A binder for this site on the SH2 domain of the Emericella nidulans transcription elongation factor Spt6 has to cover greasy side chains while accommodating the charged groups beside them. Most of the surface is loop, so exposed backbone also needs hydrogen-bonding partners. No binding was measured here: every structure and effect described is a computational prediction.

The target sequence is PLFRPFNSTQAVEFLGSQSRGDVVIRPSSKGPDHLAVTWKVADGIFQHIDVLELDKENEFSVGRTLKVGGRFTYSDLDDLIFNHVKAMAKKVDEMMLHEKY

The starting nanobody is QVQLVESGGGLVQTGDSLRLSCAASGRTFSINSMGWFRQAPGKERELVAAIGVRYGRTYYADFAKGRFTISRDNAKNMLYLRMSSLKPEDTAVYYCAAGTSPRGGLKEEDYTYWGQGTQVTVSS

A model of the two together, with the target as the first chain:
């Protein structure tokens, strides 16, 4: 996944043509200490995840600590994507498999 | 270990657009950020724009916002700066720079490798 200079609408539009499970990392309207992750959950279904960046050296740097939802803490973007977003995607996949059968 | 070579500079008119290119070669896997700096005569070298290699996060100096776009082609190890609505104040030598810090940086000191620069001159 890459940072894109998208707002939430542009992120959804871009992801519309991408695969389920794909993500975009983007600026947040909440300011330079925030970023957002937009995730394509399924066709036509998207989730926007607000990420608070802590211990930033400057507004270009990714924060040394990333917080989601006030309770979840991650050490970098790889940790957040793998252990938050991909984990949720796996649960959605399991739900869809059970519904099919 | 990393060589950076800029190209694309020249003489242009106020209002014109220009694209600068920077070819990176050597041990490029160690690069975590890249940027463009510029230095006008009698002034200190200043950051124009920066881009992170892994995730592509960008930063622009205030004078560059809305007019300049930094981008990178990973497959070709190329860094670009598209400059539009150029003004005489943009006249400077433009330098490509690369840094090894995984956090990136906005200061000259954060960048390890430097090109020799390409001149951009914007006439009235």
């Amino acid at each position: 996944p890459l940072f894109r200079p998208f707002n939430s609408t542009q992120a959804v539009e871009f992801l519309g043509s991408q695969s389920r499970g794909d993500v975009v990392i983007r600026p947040s309207s909440k300011g330079p200490d925030h970023l957002a992750v937009t995730w394509k959950v399924a066709d036509g279904i998207f989730q926007h995840i607000d990420v608070l960046e802590l211990d930033k050296e400057n507004e270009f740097s990714v924060g040394r600590t990333l917080k989601v939802g006030g309770r979840f803490t991650y050490s970098d973007l790889d940790d957040l994507i793998f252990n938050h977003v991909k984990a949720m995607a796996k649960k959605v996949d399991e739900m869809m498999l059970h519904e099919k059968y | 270990q990393v060589q950076l070579v800029e190209s694309g500079g020249g003489l242009v008119q106020t209002g014109d657009s220009l694209r600068l290119s920077c070819a990176a070669s050597g041990r490029t896997f160690s690069i975590n950020s890249m940027g463009w700096f510029r230095q006008a005569p009698g002034k200190e070298r200043e950051l124009v724009a920066a881009i992170g290699v892994r995730y592509g996060r960008t930063y622009y100096a205030d004078f560059a916002k809305g007019r300049f776009t930094i981008s990178r082609d990973n497959a070709k190890n190329m860094l670009y700066l598209r400059m539009s609505s150029l003004k005489p104040e943009d006249t400077a030598v433009y330098y490509c720079a690369a840094g090894t810090s995984p956090r990136g940086g906005l200061k000259e000191e954060d960048y390890t490798y430097w090109g020799q620069g390409t001149q951009v001159t914007v006439s009235s």

Residues are numbered sequentially along each chain, without an antibody numbering scheme. Mutations are always in the nanobody, and target residues are identified as such.

Trial 1 changes R to Y at position 57 in CDR2. The arginine lies against target F3 and F60, forms a salt bridge with target E53 and hydrogen-bonds to the backbone of target S61, though it sits near the like charge of target K56. Computed binding goes down sharply. The variant has no reliable placement, probably because tyrosine offers packing but cannot reproduce arginine's charge pairing and reach.

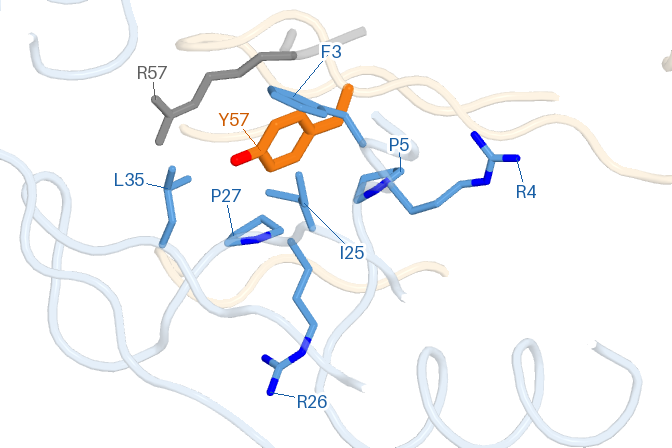
R to Y at position 57 near target F3, P5 and I25, with the old side chain gray, the new one orange and target residues blue. Throughout, dashed lines are the polar contacts of just the one model drawn; some don't hold up in repeat predictions, and the text doesn't count them.

Trial 2 combines Y to I at position 55, Y to N at position 59 and G to D at position 105. In CDR2, Y55 contacts target P1, F3, I25 and L77 and hydrogen-bonds to target D78 and the F3 backbone, while Y59 rests on target E59 and F60. G105, in CDR3, grazes target N58 and F60. The variant is far inferior by the score, and its position is uncertain. Removing two aromatic rings is a plausible cause, but the three effects cannot be separated.

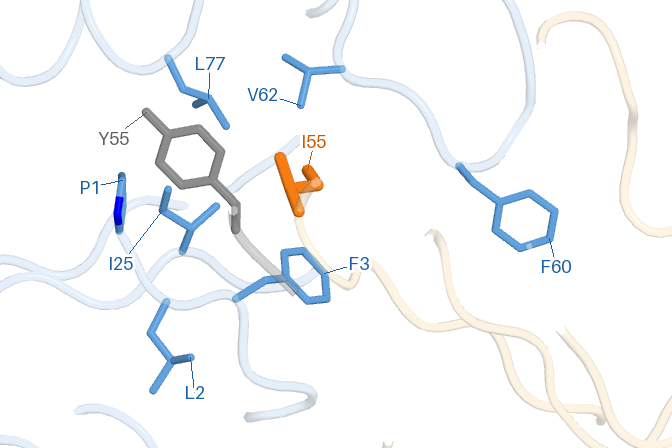
Y to I at position 55, with target P1, F3, I25 and L77.

Trial 3 makes G to M at position 105, the glycine that skims target N58 and F60. This design is predicted to bind more weakly. No dependable complex emerges; the loop may need glycine's flexibility or lack room for a long side chain.

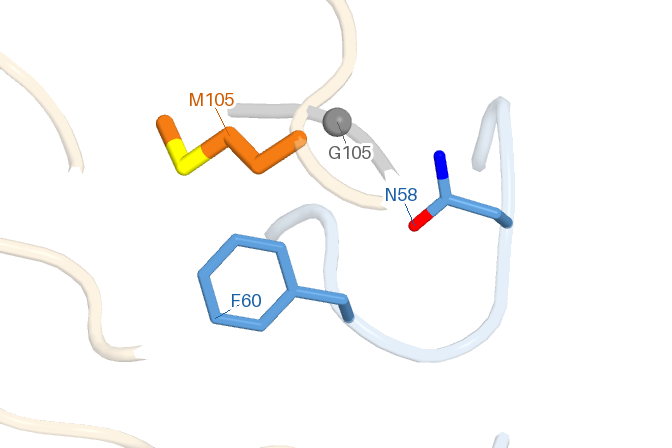
G to M at position 105, overlaid on the earlier pose beside target N58 and F60.

Trial 4 changes G to D at position 52, a CDR2 residue in faint contact with target F60. Computed binding is essentially unchanged. The aspartate packs against that ring, and Y55 gains a backbone hydrogen bond with target L2 but leaves target P1 and I25. Gains and losses may cancel, and the mutation is not kept.

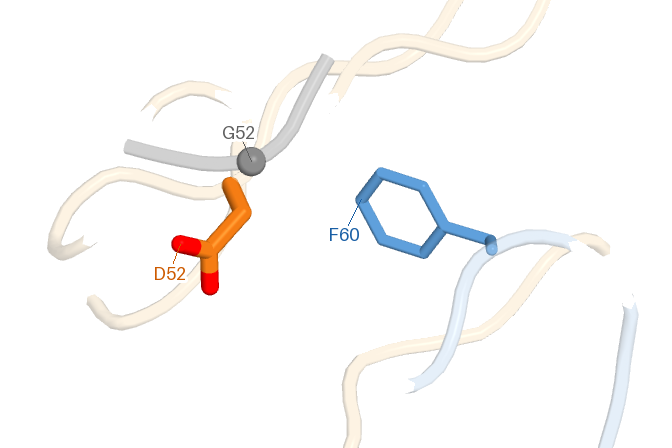
G to D at position 52, beside target F60.

Trial 5 brings together Y to L at position 55, G to V at position 56 and Y to P at position 59. The tyrosines cover the target's F3 and F60 regions respectively, and the glycine brushes target F3. Predicted binding falls steeply, leaving no credible pose. Lost aromatic surface or a more constrained CDR2 backbone could each be responsible.

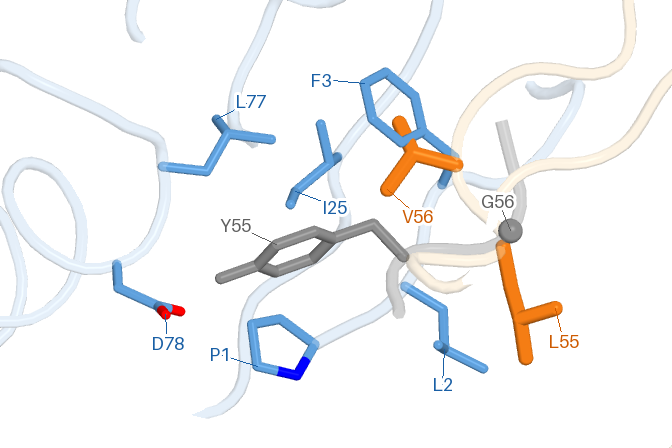
Y to L at position 55 and G to V at position 56, overlaid on the earlier pose near target F3, L77 and D78.

Trial 6 changes only Y to K at position 55, whose ring sits among target P1, F3, I25 and L77, near D78. The result is much inferior by the score and cannot be placed with confidence. Lysine might in principle pair with the aspartate, but a flexible, charged chain is probably a poor fit for these nonpolar neighbors.

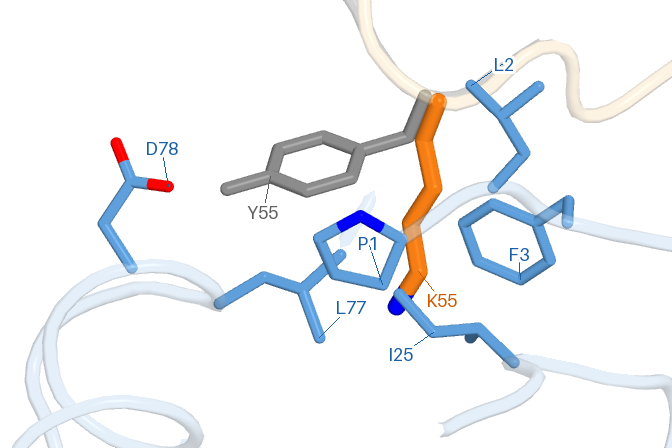
Y to K at position 55, overlaid on the earlier pose with target F3, L77 and D78.

Trial 7 makes G to T at position 104 in CDR3, where glycine lightly meets target F60 and S61. The score hardly moves. Threonine stays peripheral, while nanobody P102 gains a backbone hydrogen bond to target N58 and L106 reaches target E59. Y55 picks up target V62 but loses target I25 and its bonds to D78. This looks like an even trade, and the starting design remains the best design so far.

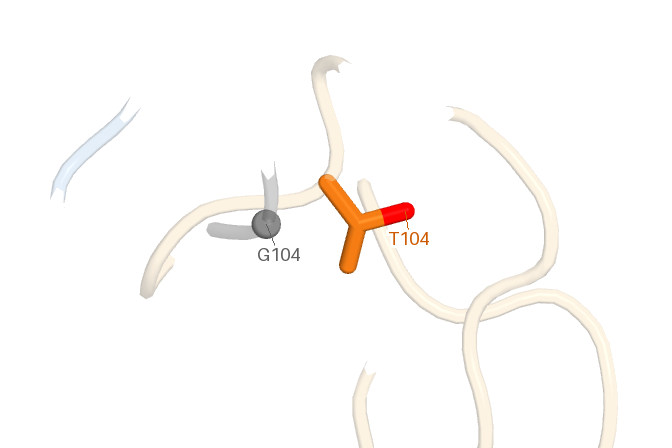
G to T at position 104, with the old binder overlaid on the new pose and no target residue close enough to draw.

Trial 8 changes Y to H at position 55, the ring lodged between target F3 and L77. Computed binding goes down, and the placement is unresolved. Histidine keeps a ring, but a smaller, more polar one that presumably fills the space less well.

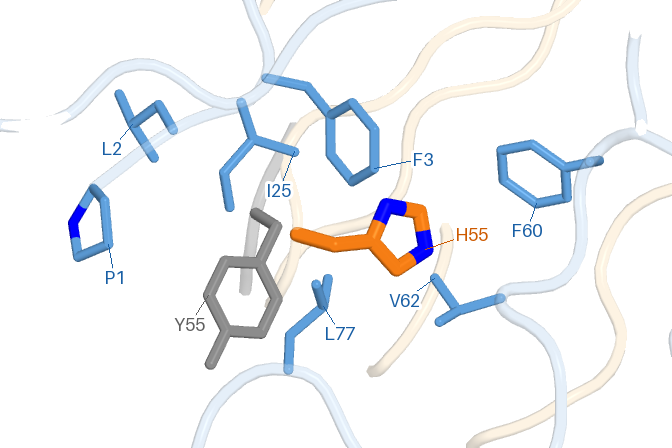
Y to H at position 55, overlaid on the earlier pose with target F3, I25 and L77.

Trial 9 makes T to G at position 58, a CDR2 residue that only grazes target F60. The variant is predicted to bind more tightly and becomes the best design so far. Glycine has no lasting target contact, but Y55 moves from target P1 and I25 onto S61 and V62, and R57 adds a hydrogen bond to the backbone of target H34. Nanobody R54 loses its salt bridge with target D78. A freer backbone may let CDR2 settle more favorably.

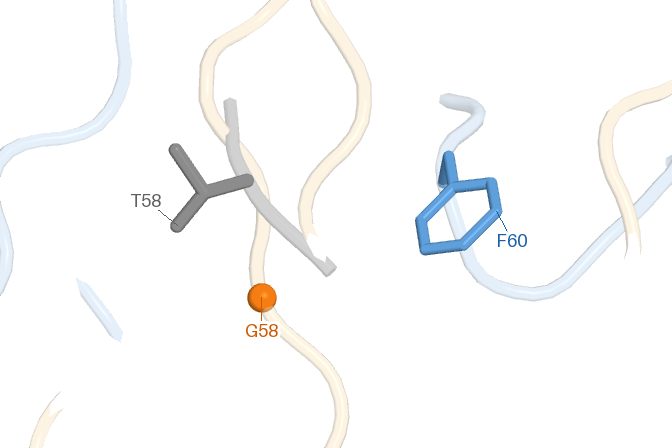
T to G at position 58, near target F60.

Trial 10 combines N to K at position 32 in CDR1, G to N at position 52 and G to E at position 105. The asparagine has no steady partner on the target, and both glycines skim target F60. Computed binding drops heavily, with no convincing pose. The earlier methionine result makes position 105 a suspect, though nothing isolates it here.

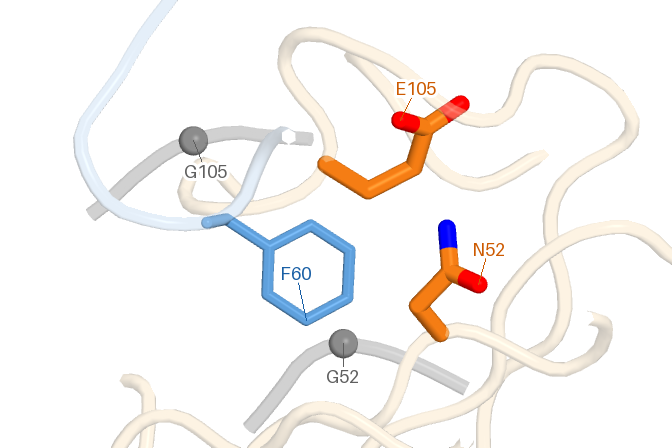
G to N at position 52 and G to E at position 105, around target F60.

Trial 11 changes R to V at position 103 in CDR3, which now holds target N58 through a backbone hydrogen bond. The two designs are about level by the score. Valine makes the same bond, suggesting that the side chain matters little, and arginine stays.

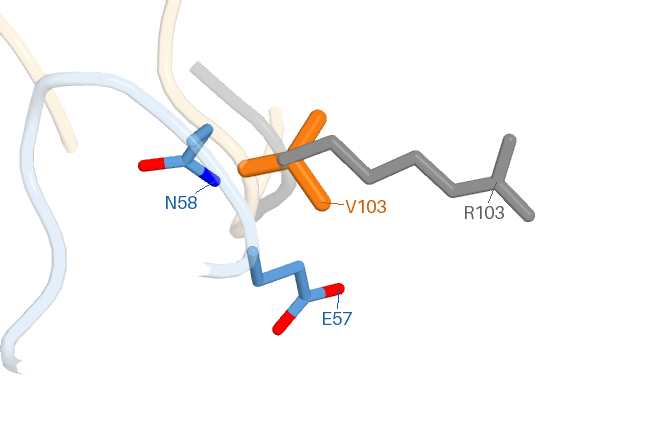
R to V at position 103, with target E57 and N58.

Trial 12 repeats R to Y at position 57, now with G58 next door. The arginine touches target F3 and F60, pairs with target E53 and bonds to the target backbone at H34 and S61. Predicted binding is again far weaker, and no pose is trustworthy. The neighboring glycine apparently does not help tyrosine replace this polar network.

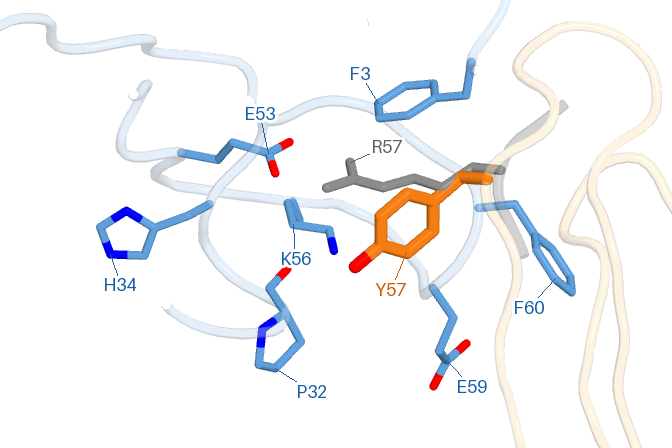
R to Y at position 57, overlaid on the earlier pose with target F3, H34, E53 and F60.

Trial 13 makes G to N at position 99, a CDR3 residue without steady target contact. Computed binding goes up, and the mutation joins G58 in the best design so far. Asparagine also stays off the target, but G105 gains a backbone hydrogen bond to target E59 as R103 loses its bond to target N58. The benefit is probably indirect, through the shape of the loop.

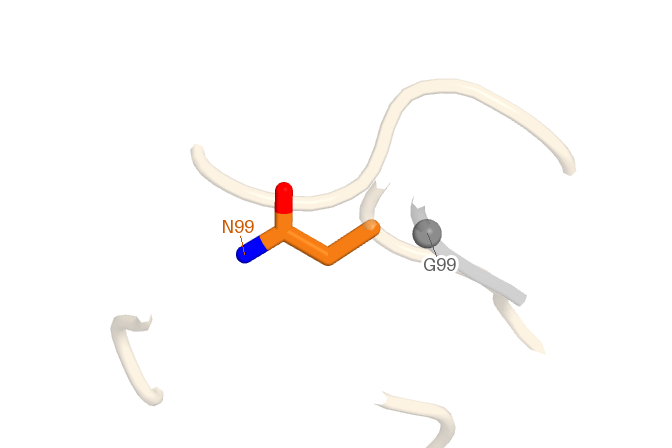
G to N at position 99, with no target residue close enough to draw.

Trial 14 changes G to W at position 56, which brushes target L2 and F3. There is no appreciable change in predicted binding. Tryptophan lies on target L2, so there is room at this edge, but the extra contact seems to earn little and is not carried forward.

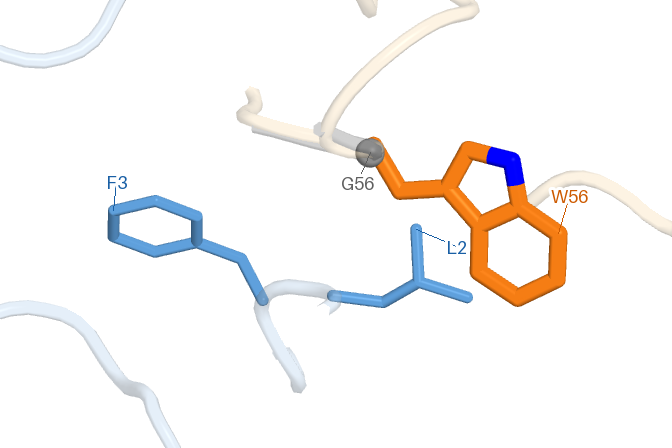
G to W at position 56, with target L2 and F3.

Trial 15 makes L to G at position 106, the CDR3 leucine resting on target E59 and F60. The variant is predicted to bind much more weakly. Glycine scarcely reaches either residue, and although Y59 gains contact with target E59, the backbone bonds from P102 to target N58 and from G105 to target E59 disappear. Leucine likely both covers the target ring and steadies CDR3.

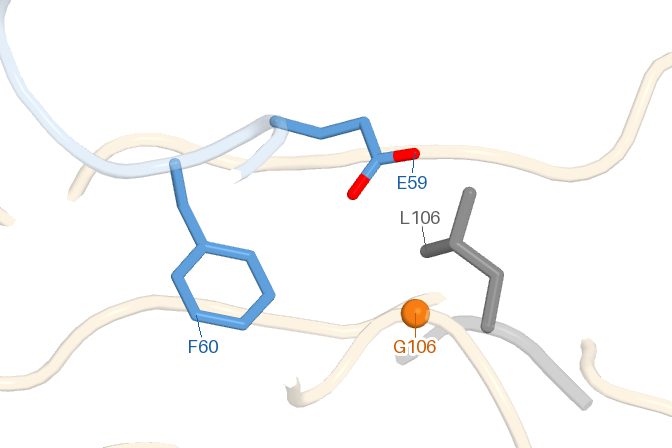
L to G at position 106, with target E59 and F60.

Trial 16 combines G to S at position 52, G to L at position 104 and L to F at position 106. Both glycines lightly touch target F60, and the leucine packs against it and target E59. The combination is far inferior by the score and has no settled placement. Three larger residues may crowd the target ring, but none can be blamed individually.

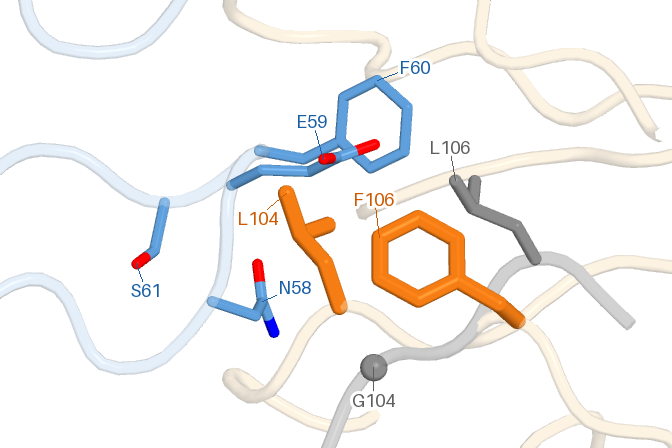
G to L at position 104 and L to F at position 106, near target N58, E59, F60 and S61.

Trial 17 makes Y to Q at position 55, R to F at position 57 and G to L at position 104. Y55 contacts target F3, S61, V62 and L77, R57 bridges to target E53, and G104 skims target N58 through F60. Computed binding plunges, and the pose is undetermined. That fits the single mutations at positions 55 and 57, while the leucine's share is unknown.

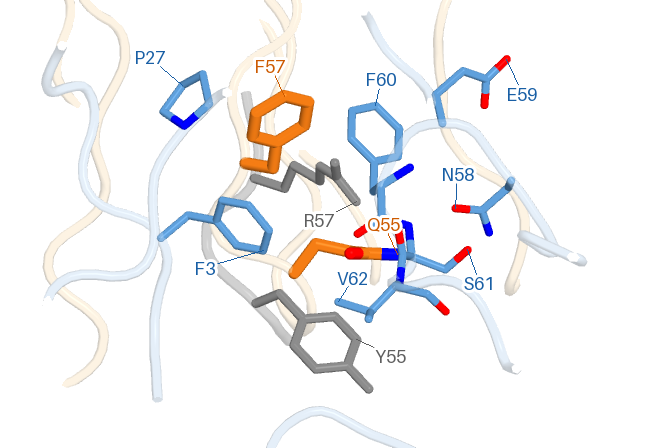
R to F at position 57 and Y to Q at position 55, overlaid on the earlier pose with target F3, F60 and V62.

Trial 18 changes Y to F at position 55, removing just the hydroxyl from the ring that contacts target F3, S61, V62 and L77. Predicted binding is far weaker, with no reliable pose. The hydroxyl appears to matter, but the contacts do not explain why: in the best design so far, this residue hydrogen-bonds to the target only through its backbone.

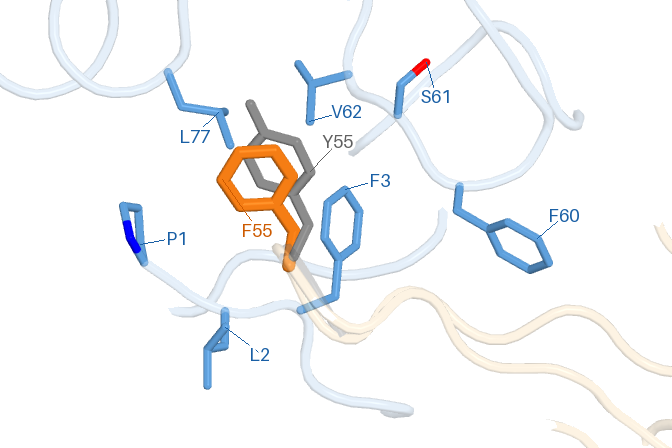
Y to F at position 55, overlaid on the earlier pose with target F3, S61, V62 and L77.

Trial 19 combines R to K at position 54 in CDR2 with L to V at position 106 and Y to F at position 111 in CDR3. R54 grazes target L2, L106 rests on target E59 and F60, and Y111 brushes target F60. The variant is superior by the score, and all three mutations are kept. Lysine stays marginal, valine preserves leucine's contacts, phenylalanine has no steady target partner, and Y59 gains contact with target E59. The fit around that target loop may improve, but the credit cannot be divided.

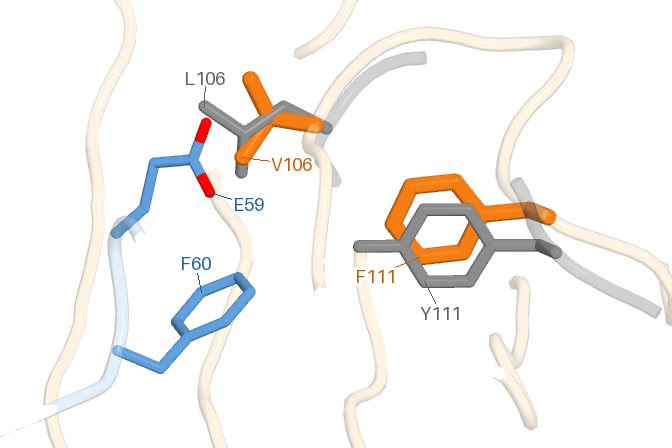
L to V at position 106 and Y to F at position 111, with target E59 and F60.

This design, carrying K54, G58, N99, V106 and F111, is the best overall. It is predicted to bind much more tightly than the start, with a confidently modelled interface.

Its sequence is QVQLVESGGGLVQTGDSLRLSCAASGRTFSINSMGWFRQAPGKERELVAAIGVKYGRGYYADFAKGRFTISRDNAKNMLYLRMSSLKPEDTAVYYCAANTSPRGGVKEEDFTYWGQGTQVTVSS

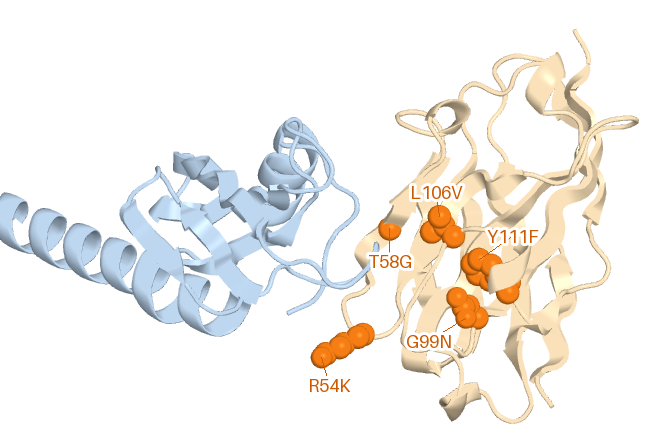
The final complex, with the target pale blue, the nanobody pale orange and side chains that differ from the start as orange spheres.

The predictions favor a binder that holds both target F3 and F60. Position 55 calls for tyrosine, packed on target F3, S61 and V62 and joined backbone to backbone with F3. Position 57 calls for arginine, which spans both rings, pairs with target E53 and bonds to the target backbone at H34 and S61. Position 106 needs an aliphatic side chain, leucine or valine, over target E59 and F60. Nanobody S33 and A50 also meet target F60, Y59 and the G105 backbone engage target E59, and framework T69 touches target P5, although none of these is shown to be essential.

Beyond those contacts, the predictions favor G58 and N99, which seem to act by shaping the loops, and give no clear reward for extra bulk at positions 52, 56 or 104. They argue against replacing Y55 even with phenylalanine, exchanging R57 for an aromatic residue, enlarging G105 or stripping position 106 of its side chain.